# Fitting an antibody to a Sel1 repeat protein

A phenylalanine juts from a helix of the target, a Sel1 repeat family protein from Planktomarina, and both chains of an antibody Fv close around its ring. Every structure and change in binding described here comes from prediction, not measurement.

Target sequence: MKQLMTLCVLALFGSSVSAQSYETAQDAFDARAWEAAAKLARAEAIKGNANSQGLLGQLYHFGQGGLPKSSELAVIWYSVSMANGNTAIEGLYNGAAFVFNEEELKGIEAKATTCLSSQYEKCD

Starting antibody: VH: EVQLVESGGGLVQPGRSLRLSCTASGFTFSKYAMSWVRQAPGKGLEWVAEIYIKALAYHTEYAESVKGRFTISRDDSKSIVYLQMNSLRTEDTALYYCTRDTEKGSGSSKNYKIAMDVWGKGTTVTVSS VL: DIQMTQSPSSVSASVGDRVTITCRASQSVRKVLNWYQQKPGKAPKLLIYAASKLQSGVPSRFSGSGSGTDFTLTISSLQPEDFASYFCQQYYDTPWTFGGGTKVEME

In silico complex, binder last:
């Protein structure tokens, strides 16, 4: 079995003692296991995984999994993801970028370029 | 023609449940975030809940006043958005509108629109003893 | 939560008048501010999005301006069909909050 889907429901009587393991950020994300998704997406994103860079952007966009809600970090990671071939997330990029003017967006895209050239070590 | 049609409203006692439905037509339903907005008699507009698209894992957001009691969901194959309303209170009495929100996952930055651009006519929920 | 304060709460006006409605956000919403019109017994209708962009099919006598915290809806020459309530709404951060509304009345 690739994974067992046991939802971590807020306990009726207290804290759940079981936690579900996920193999990939995408599996955690699809299950709405935001904290697991954020941890896995970061680990996969810093290895150059374009899809996981897009997921990390989504998690910042909505402030999920303990990440701060940040349109700037969302734009950075969406841009990095698209630069690595994930063109499917262009619509999400547009939604995050919408709140910035042209000058702000140029500055944020420069940070995305630095994120790429630093091999994902300087992404803010 | 783009349409949203709400149903399932009615008169219920406090503590009971209702399920509202909103049937969409005339557009690609699966590409849009959808919301419920309510309006108490003689009052202004209050956003209640929003549900996003499949690509966003059907992420949901709730107003604090309904969190834990209301659940928004959608069925993309039927083009229906639902609002399950549990533990109803008298202050939930309102006309409930379904809205089409921002298209997610596609579009152009020049034409990107963040608004509730289509509204249904609403369905009335009255919570009274 | 971002509070949206509209003023005035009501205005009496005649056909042909210029009507100005203001909306103030408790913190910056950049330009992510919408205006809706609601006629009695009807659903709200989008007029303006992104502070100043006119929705398709909305007459050019409606205009919006502002950014940050202060926004204005203007009706340059009031028509009989414009007697209605008007709501601003920020779509910058959840919860998506509306202003309290402005009722534009004949007189």
């Amino acid at each position: 079995m690739k994974q067992l889907m046991t939802l971590c429901v807020l306990a009726l009587f207290g804290s759940s003692v079981s936690a579900q393991s996920y193999e990939t950020a995408q599996d955690a994300f699809d299950a709405r296991a935001w904290e697991a998704a954020a941890k896995l997406a970061r680990a996969e994103a810093i290895k150059g995984n374009a899809n996981s860079q897009g997921l990390l952007g989504q998690l910042y966009h909505f402030g999920q999994g303990g990440l701060p809600k940040s349109s700037e970090l969302a734009v950075i990671w969406y841009s990095v993801s698209m630069a690595n071939g994930n063109t499917a997330i262009e619509g999400l990029y547009n939604g995050a970028a919408f709140v910035f003017n042209e000058e702000e967006l140029k500055g944020i895209e420069a940070k995305a370029t630095t994120c790429l050239s630093s091999q994902y070590e300087k992404c803010d | 023609e783009v349409q949203l049609v709400e149903s399932g409203g009615g008169l219920v006692q406090p503590g009971r449940s209702l399920r509202l439905s909103c049937t969409a037509s005339g557009f690609t339903f699966s590409k849009y975030a959808m919301s419920w907005v309510r309006q108490a008699p003689g009052k202004g507009l209050e956003w209640v809940a929003e549900i996003y698209i499949k690509a966003l894992a059907y992420h949901t957001e709730y107003a604090e006043s309904v969190k834990g009691r209301f659940t928004i969901s959608r069925d993309d194959s039927k083009s229906i958005v639902y609002l399950q309303m549990n533990s109803l209170r008298t202050e939930d009495t309102a006309l409930y509108y379904c809205t089409r929100d921002t298209e997610k996952g596609s579009g152009s930055s020049k034409n990107y629109k963040i608004a509730m651009d289509v509204w249904g006519k609403g369905t009335t929920v009255t919570v009274s003893s | 939560d971002i509070q949206m304060t509209q003023s005035p709460s009501s205005v009496s006006a005649s056909v042909g008048d210029r009507v100005t409605i203001t909306c103030r956000a408790s913190q910056s919403v950049r330009k992510v501010l919408n205006w809706y019109q609601q006629k009695p017994g009807k659903a709200p209708k989008l007029l303006i999005y992104a502070a100043s962009k006119l929705q398709s099919g909305v007459p050019s006598r409606f205009s919006g301006s502002g950014s940050g915290t202060d926004f204005t809806l203007t009706i340059s020459s009031l028509q009989p069909e414009d007697f209605a309530s008007y709501f601003c709404q920020q779509y910058y951060d959840t919860p998506w909050t509306f202003g309290g509304g402005t009722k534009v009345e004949m007189e």

Antibody residues are marked HC (heavy chain) or LC (light chain) and numbered sequentially along each chain. Unmarked residues, such as that phenylalanine, Phe98, belong to the target. Each design is built on and compared with the incumbent, the best design so far.

## Design 1: HC A55L

HC Ala55, in CDR-H2, hydrogen-bonds to Gln58 through its backbone. Which way does binding move with leucine here?

Upward: predicted binding improves greatly, and this design becomes the incumbent. Leucine keeps the backbone bond and reaches Leu92, probably burying a nonpolar surface that alanine is too short to cover.

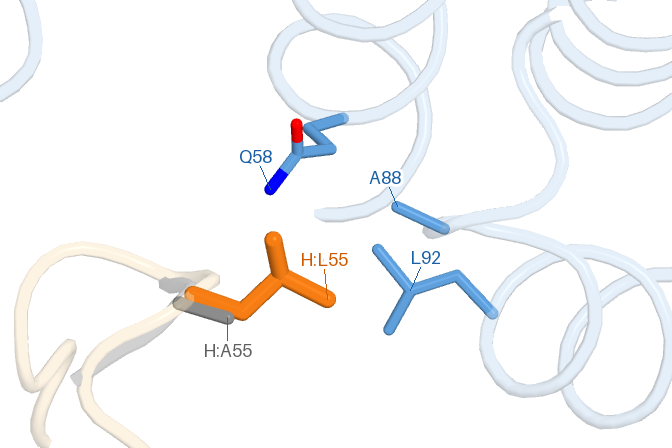
HC A55L, with the old side chain gray, the new one orange, and target Gln58, Ala88 and Leu92 blue. Here and below, any dashes link polar atoms that lie close in one sampled model; the text goes by what most predictions agree on, which may be fewer bonds.

## Design 2: HC Y58P

HC Tyr58 only grazes Arg32. True or false: proline here would cost some binding?

True, much of the predicted binding is lost. The complex cannot be modelled reliably, but proline restricts the backbone and lacks an amide hydrogen, so it may distort CDR-H2.

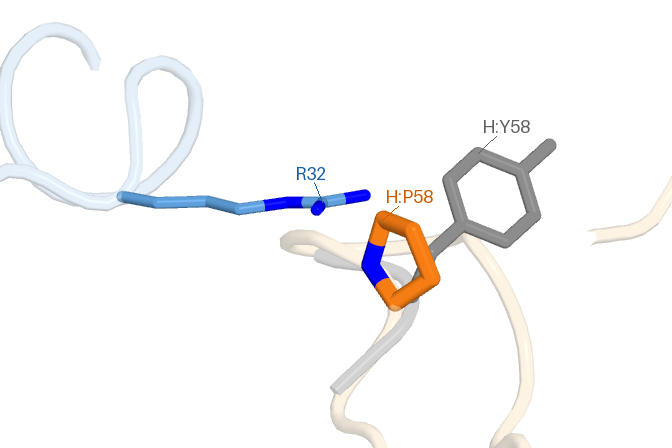
HC Y58P, laid onto the earlier design's pose, beside target Arg32.

## Design 3: HC A57Q and LC D93E

HC Ala57 nestles against Phe29 and Trp34, its backbone bonded to Arg32. LC Asp93, in CDR-L3, forms a salt bridge with Lys69. How does the double substitution compare with the incumbent?

It is predicted to bind far more weakly. HC Gln57 keeps Phe29 and Arg32 and trades Trp34 for packing and a hydrogen bond with Asp30. LC Glu93 finds no lasting partner, and HC Leu55 loses its bond to Gln58. Crowding of CDR-H2, the broken salt bridge, or both could be responsible.

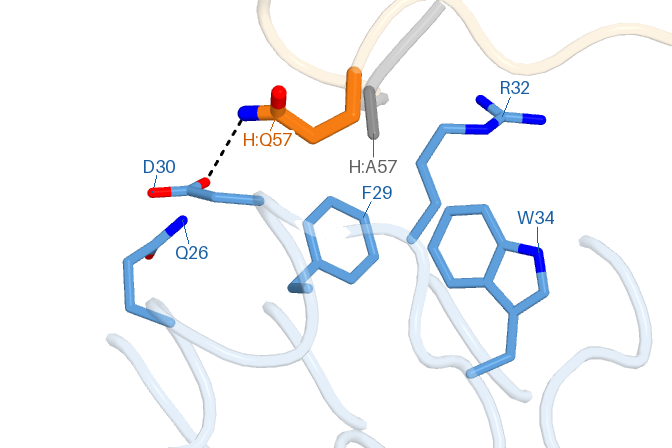
HC A57Q among target Phe29, Asp30, Arg32 and Trp34.

## Design 4: HC A57E

Here the only substitution is at HC Ala57, the neighbour of Phe29, Arg32 and Trp34. In which direction does glutamate shift binding?

Downward: predicted binding deteriorates sharply, and no dependable arrangement emerges. A long, charged side chain probably fits poorly where a methyl group meets aromatic rings.

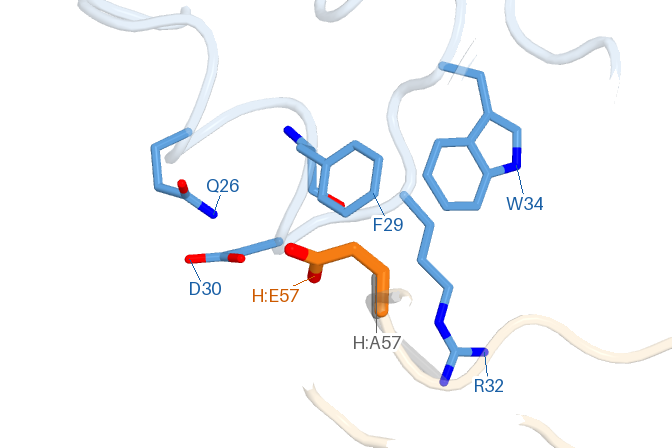
HC A57E, laid onto the earlier design's pose, near target Phe29, Asp30, Arg32 and Trp34.

## Design 5: LC R30L

LC Arg30, in CDR-L1, lies against Val99, hydrogen-bonds to its backbone and pairs with Glu104. True or false: leucine would sacrifice binding?

True, and the computed loss is large. Leucine still touches Val99 but makes neither polar interaction, suggesting that arginine's charged tip supplies much of its value.

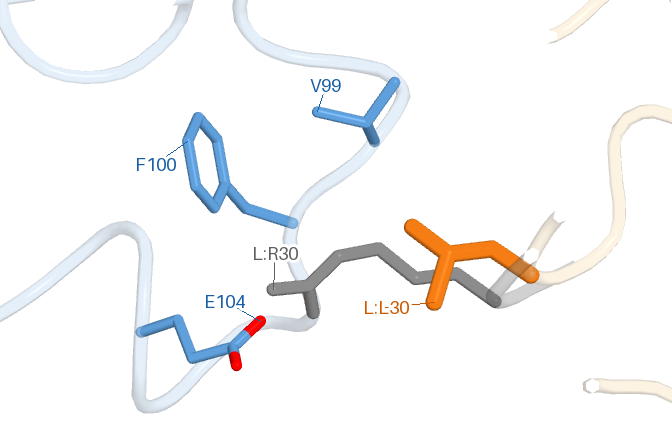
LC R30L with target Val99, Phe100 and Glu104.

## Design 6: HC L55A and HC I114Y

HC Leu55 contacts Gln58 and Leu92, while HC Ile114, in CDR-H3, rests on Phe98. How does the antibody bind with alanine and tyrosine in their respective places?

It is expected to bind much more weakly than the incumbent, and its placement is uncertain. Restoring alanine undoes the favourable substitution of Design 1. Tyrosine might also crowd Phe98, but its own effect cannot be separated.

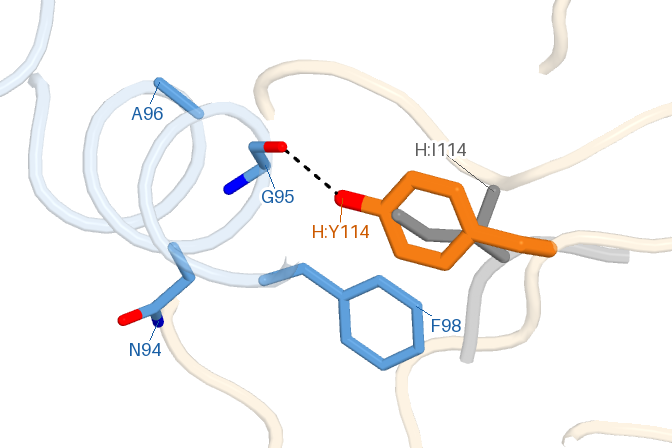
HC I114Y near target Asn94, Gly95 and Phe98.

## Design 7: HC L56I

HC Leu56 sits among Gln58, Phe62 and Leu92. Does its isomer, isoleucine, move binding up, down or not at all?

Down: modelled binding deteriorates. Isoleucine touches the same residues, so the contacts do not explain the loss. Branching closer to the backbone may be awkward in this loop.

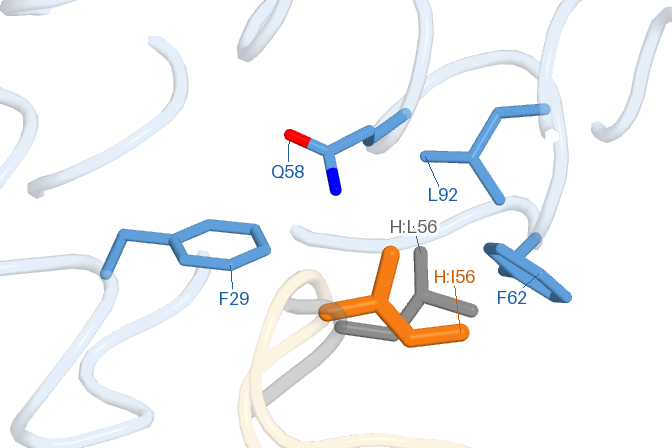
HC L56I with target Phe29, Gln58, Phe62 and Leu92.

## Design 8: HC Y58Q and HC Y112Q

HC Tyr58 brushes Arg32, whereas HC Tyr112, in CDR-H3, spreads across Asn94, Gly95 and Phe98. True or false: glutamine at both positions would cost binding?

True, predicted binding falls steeply. HC Gln58 still skims Arg32, but HC Gln112 retains only Asn94. Losing the ring over Gly95 and Phe98 is a plausible cause, although neither substitution is tested alone.

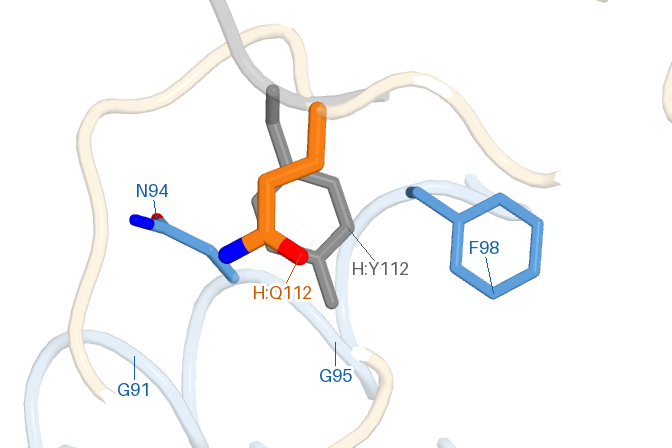
HC Y112Q beside target Gly91, Asn94, Gly95 and Phe98.

## Design 9: HC Y52S and HC A57Y

HC Tyr52 leans on Phe62, and HC Ala57 contacts Phe29, Arg32 and Trp34. How does binding compare when the first shrinks to serine and the second grows to tyrosine?

It is computed to be far weaker than the incumbent's, with no trustworthy structure to inspect. Serine may leave a gap and tyrosine may overfill its space; either could account for the result.

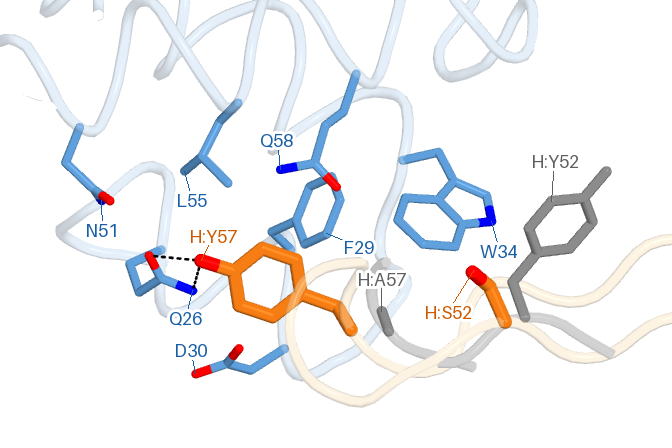
HC A57Y and HC Y52S, with target residues including Phe29, Trp34, Leu55 and Gln58.

## Design 10: HC Y52E

HC Tyr52 offers an aromatic partner to Phe62. Which way does glutamate take binding?

Downward: predicted binding weakens. Glutamate still touches Phe62, while HC Lys104 gains contact with Leu92 and HC Ala57 parts from Trp34. A carboxylate is probably a poorer companion for Phe62 than another ring.

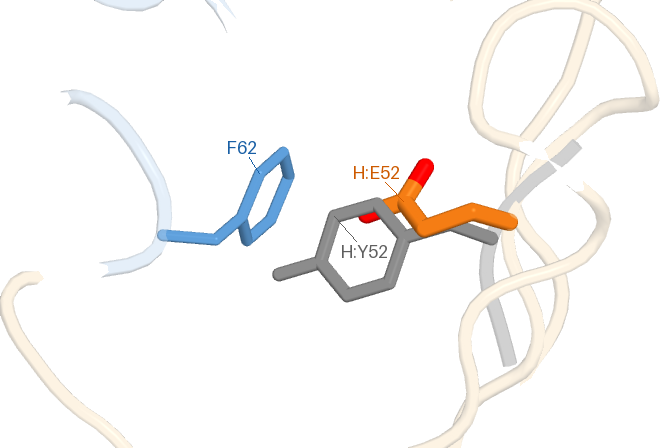
HC Y52E beside target Phe62.

## Design 11: HC Y58W

HC Tyr58 has only marginal contact with Arg32. True or false: tryptophan would give up some binding?

False; predicted binding is retained at about the same level, and the incumbent keeps its tyrosine. Tryptophan likewise just reaches Arg32, so this position seems to accept a larger ring without profiting from it.

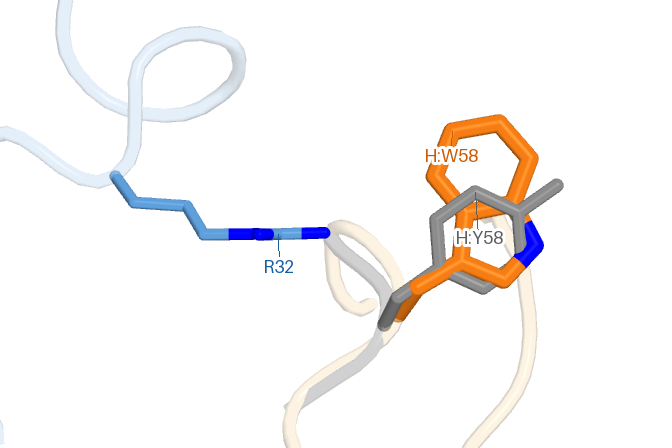
HC Y58W beside target Arg32.

## Design 12: HC L56S

HC Leu56 presses against Gln58, Phe62 and Leu92. How does a design with serine here compare with the incumbent?

It is predicted to bind much more tightly and becomes the incumbent, carrying HC A55L along. Serine exchanges leucine's packing for a hydrogen bond to Gln58. HC Leu55 now reaches Ile89 and HC Lys104 meets Leu92, although HC Ala57 leaves Trp34. A small polar residue may satisfy Gln58 and let the loops settle in a way that neither leucine nor isoleucine allows.

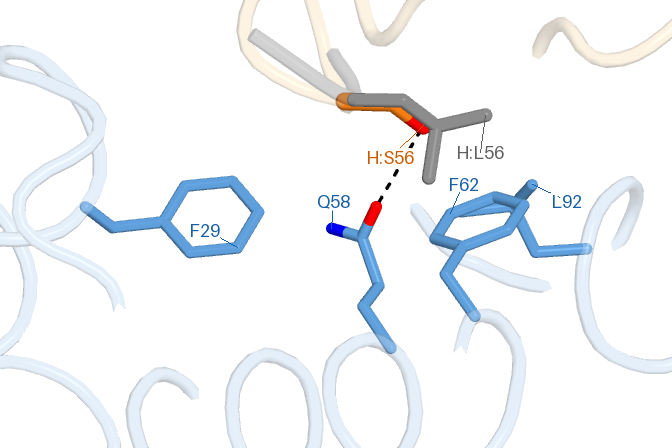
HC L56S with target Phe29, Gln58, Phe62 and Leu92.

## Design 13: HC K104Y and LC Y91M

HC Lys104, in CDR-H3, lies against Leu92, while LC Tyr91, in CDR-L3, has no consistent target contact. In which direction do tyrosine and methionine, respectively, move binding?

Upward: predicted binding improves, and both substitutions enter the incumbent. HC Tyr104 stays on Leu92, and LC Met91 also lacks a stable partner. The ring may cover Leu92 better than lysine does, but an indirect contribution from methionine cannot be excluded.

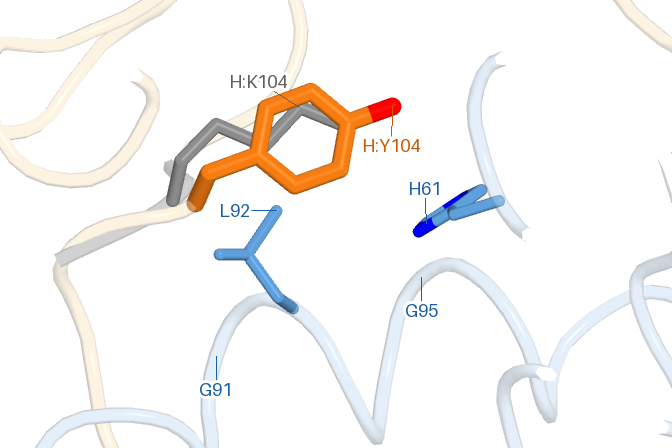
HC K104Y among target His61, Gly91, Leu92 and Gly95.

## Design 14: HC H59V and HC Y104H

HC His59 touches Phe62 and hydrogen-bonds to Gln64, and HC Tyr104 covers Leu92. True or false: this pair of substitutions would cost binding?

True, binding is predicted to drop. HC Val59 keeps Phe62 but loses the Gln64 bond, while HC His104 remains on Leu92. HC Ala57 regains Trp34, but HC Tyr112 loses a bond to the Gly91 backbone and HC Ile114 loses contact with Gly95. The missing interactions probably matter, though neither substitution can be singled out.

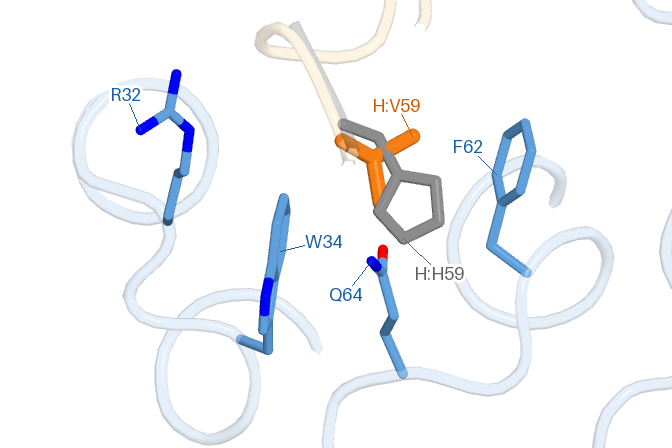
HC H59V with target Arg32, Trp34, Phe62 and Gln64.

## The best design

Design 13 is the best overall, with far better predicted binding than the start and a confidently modelled interface. It carries HC A55L, HC L56S, HC K104Y and LC Y91M.

Final antibody: VH: EVQLVESGGGLVQPGRSLRLSCTASGFTFSKYAMSWVRQAPGKGLEWVAEIYIKLSAYHTEYAESVKGRFTISRDDSKSIVYLQMNSLRTEDTALYYCTRDTEYGSGSSKNYKIAMDVWGKGTTVTVSS VL: DIQMTQSPSSVSASVGDRVTITCRASQSVRKVLNWYQQKPGKAPKLLIYAASKLQSGVPSRFSGSGSGTDFTLTISSLQPEDFASYFCQQMYDTPWTFGGGTKVEME

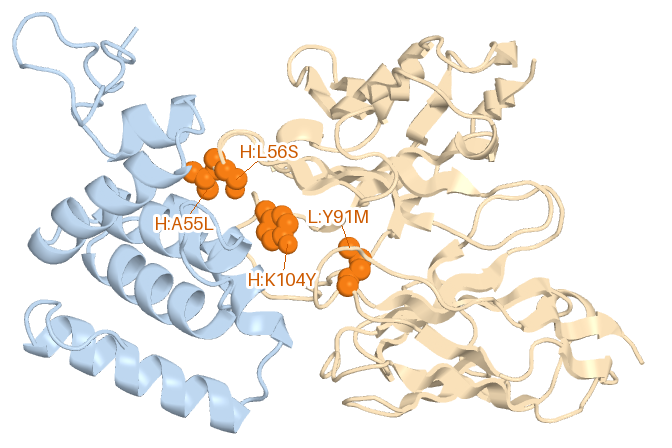
The whole final complex, with the target pale blue, the antibody pale orange and side chains that differ from the start as orange spheres.

## What this target wants

In CDR-H2, the predictions favour a close match of size and polarity: an aromatic ring at HC 52 for Phe62, leucine at HC 55 for Ile89 and Leu92, a small hydrogen-bonding residue at HC 56 for Gln58, and alanine at HC 57 beside Phe29. HC 58 accepts tyrosine or tryptophan. On the light chain, they favour arginine at LC 30, spanning Val99 and Glu104.

Other preferences rest on paired substitutions and are less certain. The best model holds Phe98 with HC Tyr112 and HC Ile114, helped by the unvaried LC Lys31, LC Val32 and LC Ala50. It also sets HC Tyr104 on Leu92, bonds HC His59 to Gln64 and pairs LC Asp93 with Lys69.

The predictions argue against proline at HC 58, glutamate at HC 52 or HC 57, bulky aliphatic residues at HC 56, and a purely nonpolar side chain at LC 30. Extra bulk at HC 57 is probably best avoided too.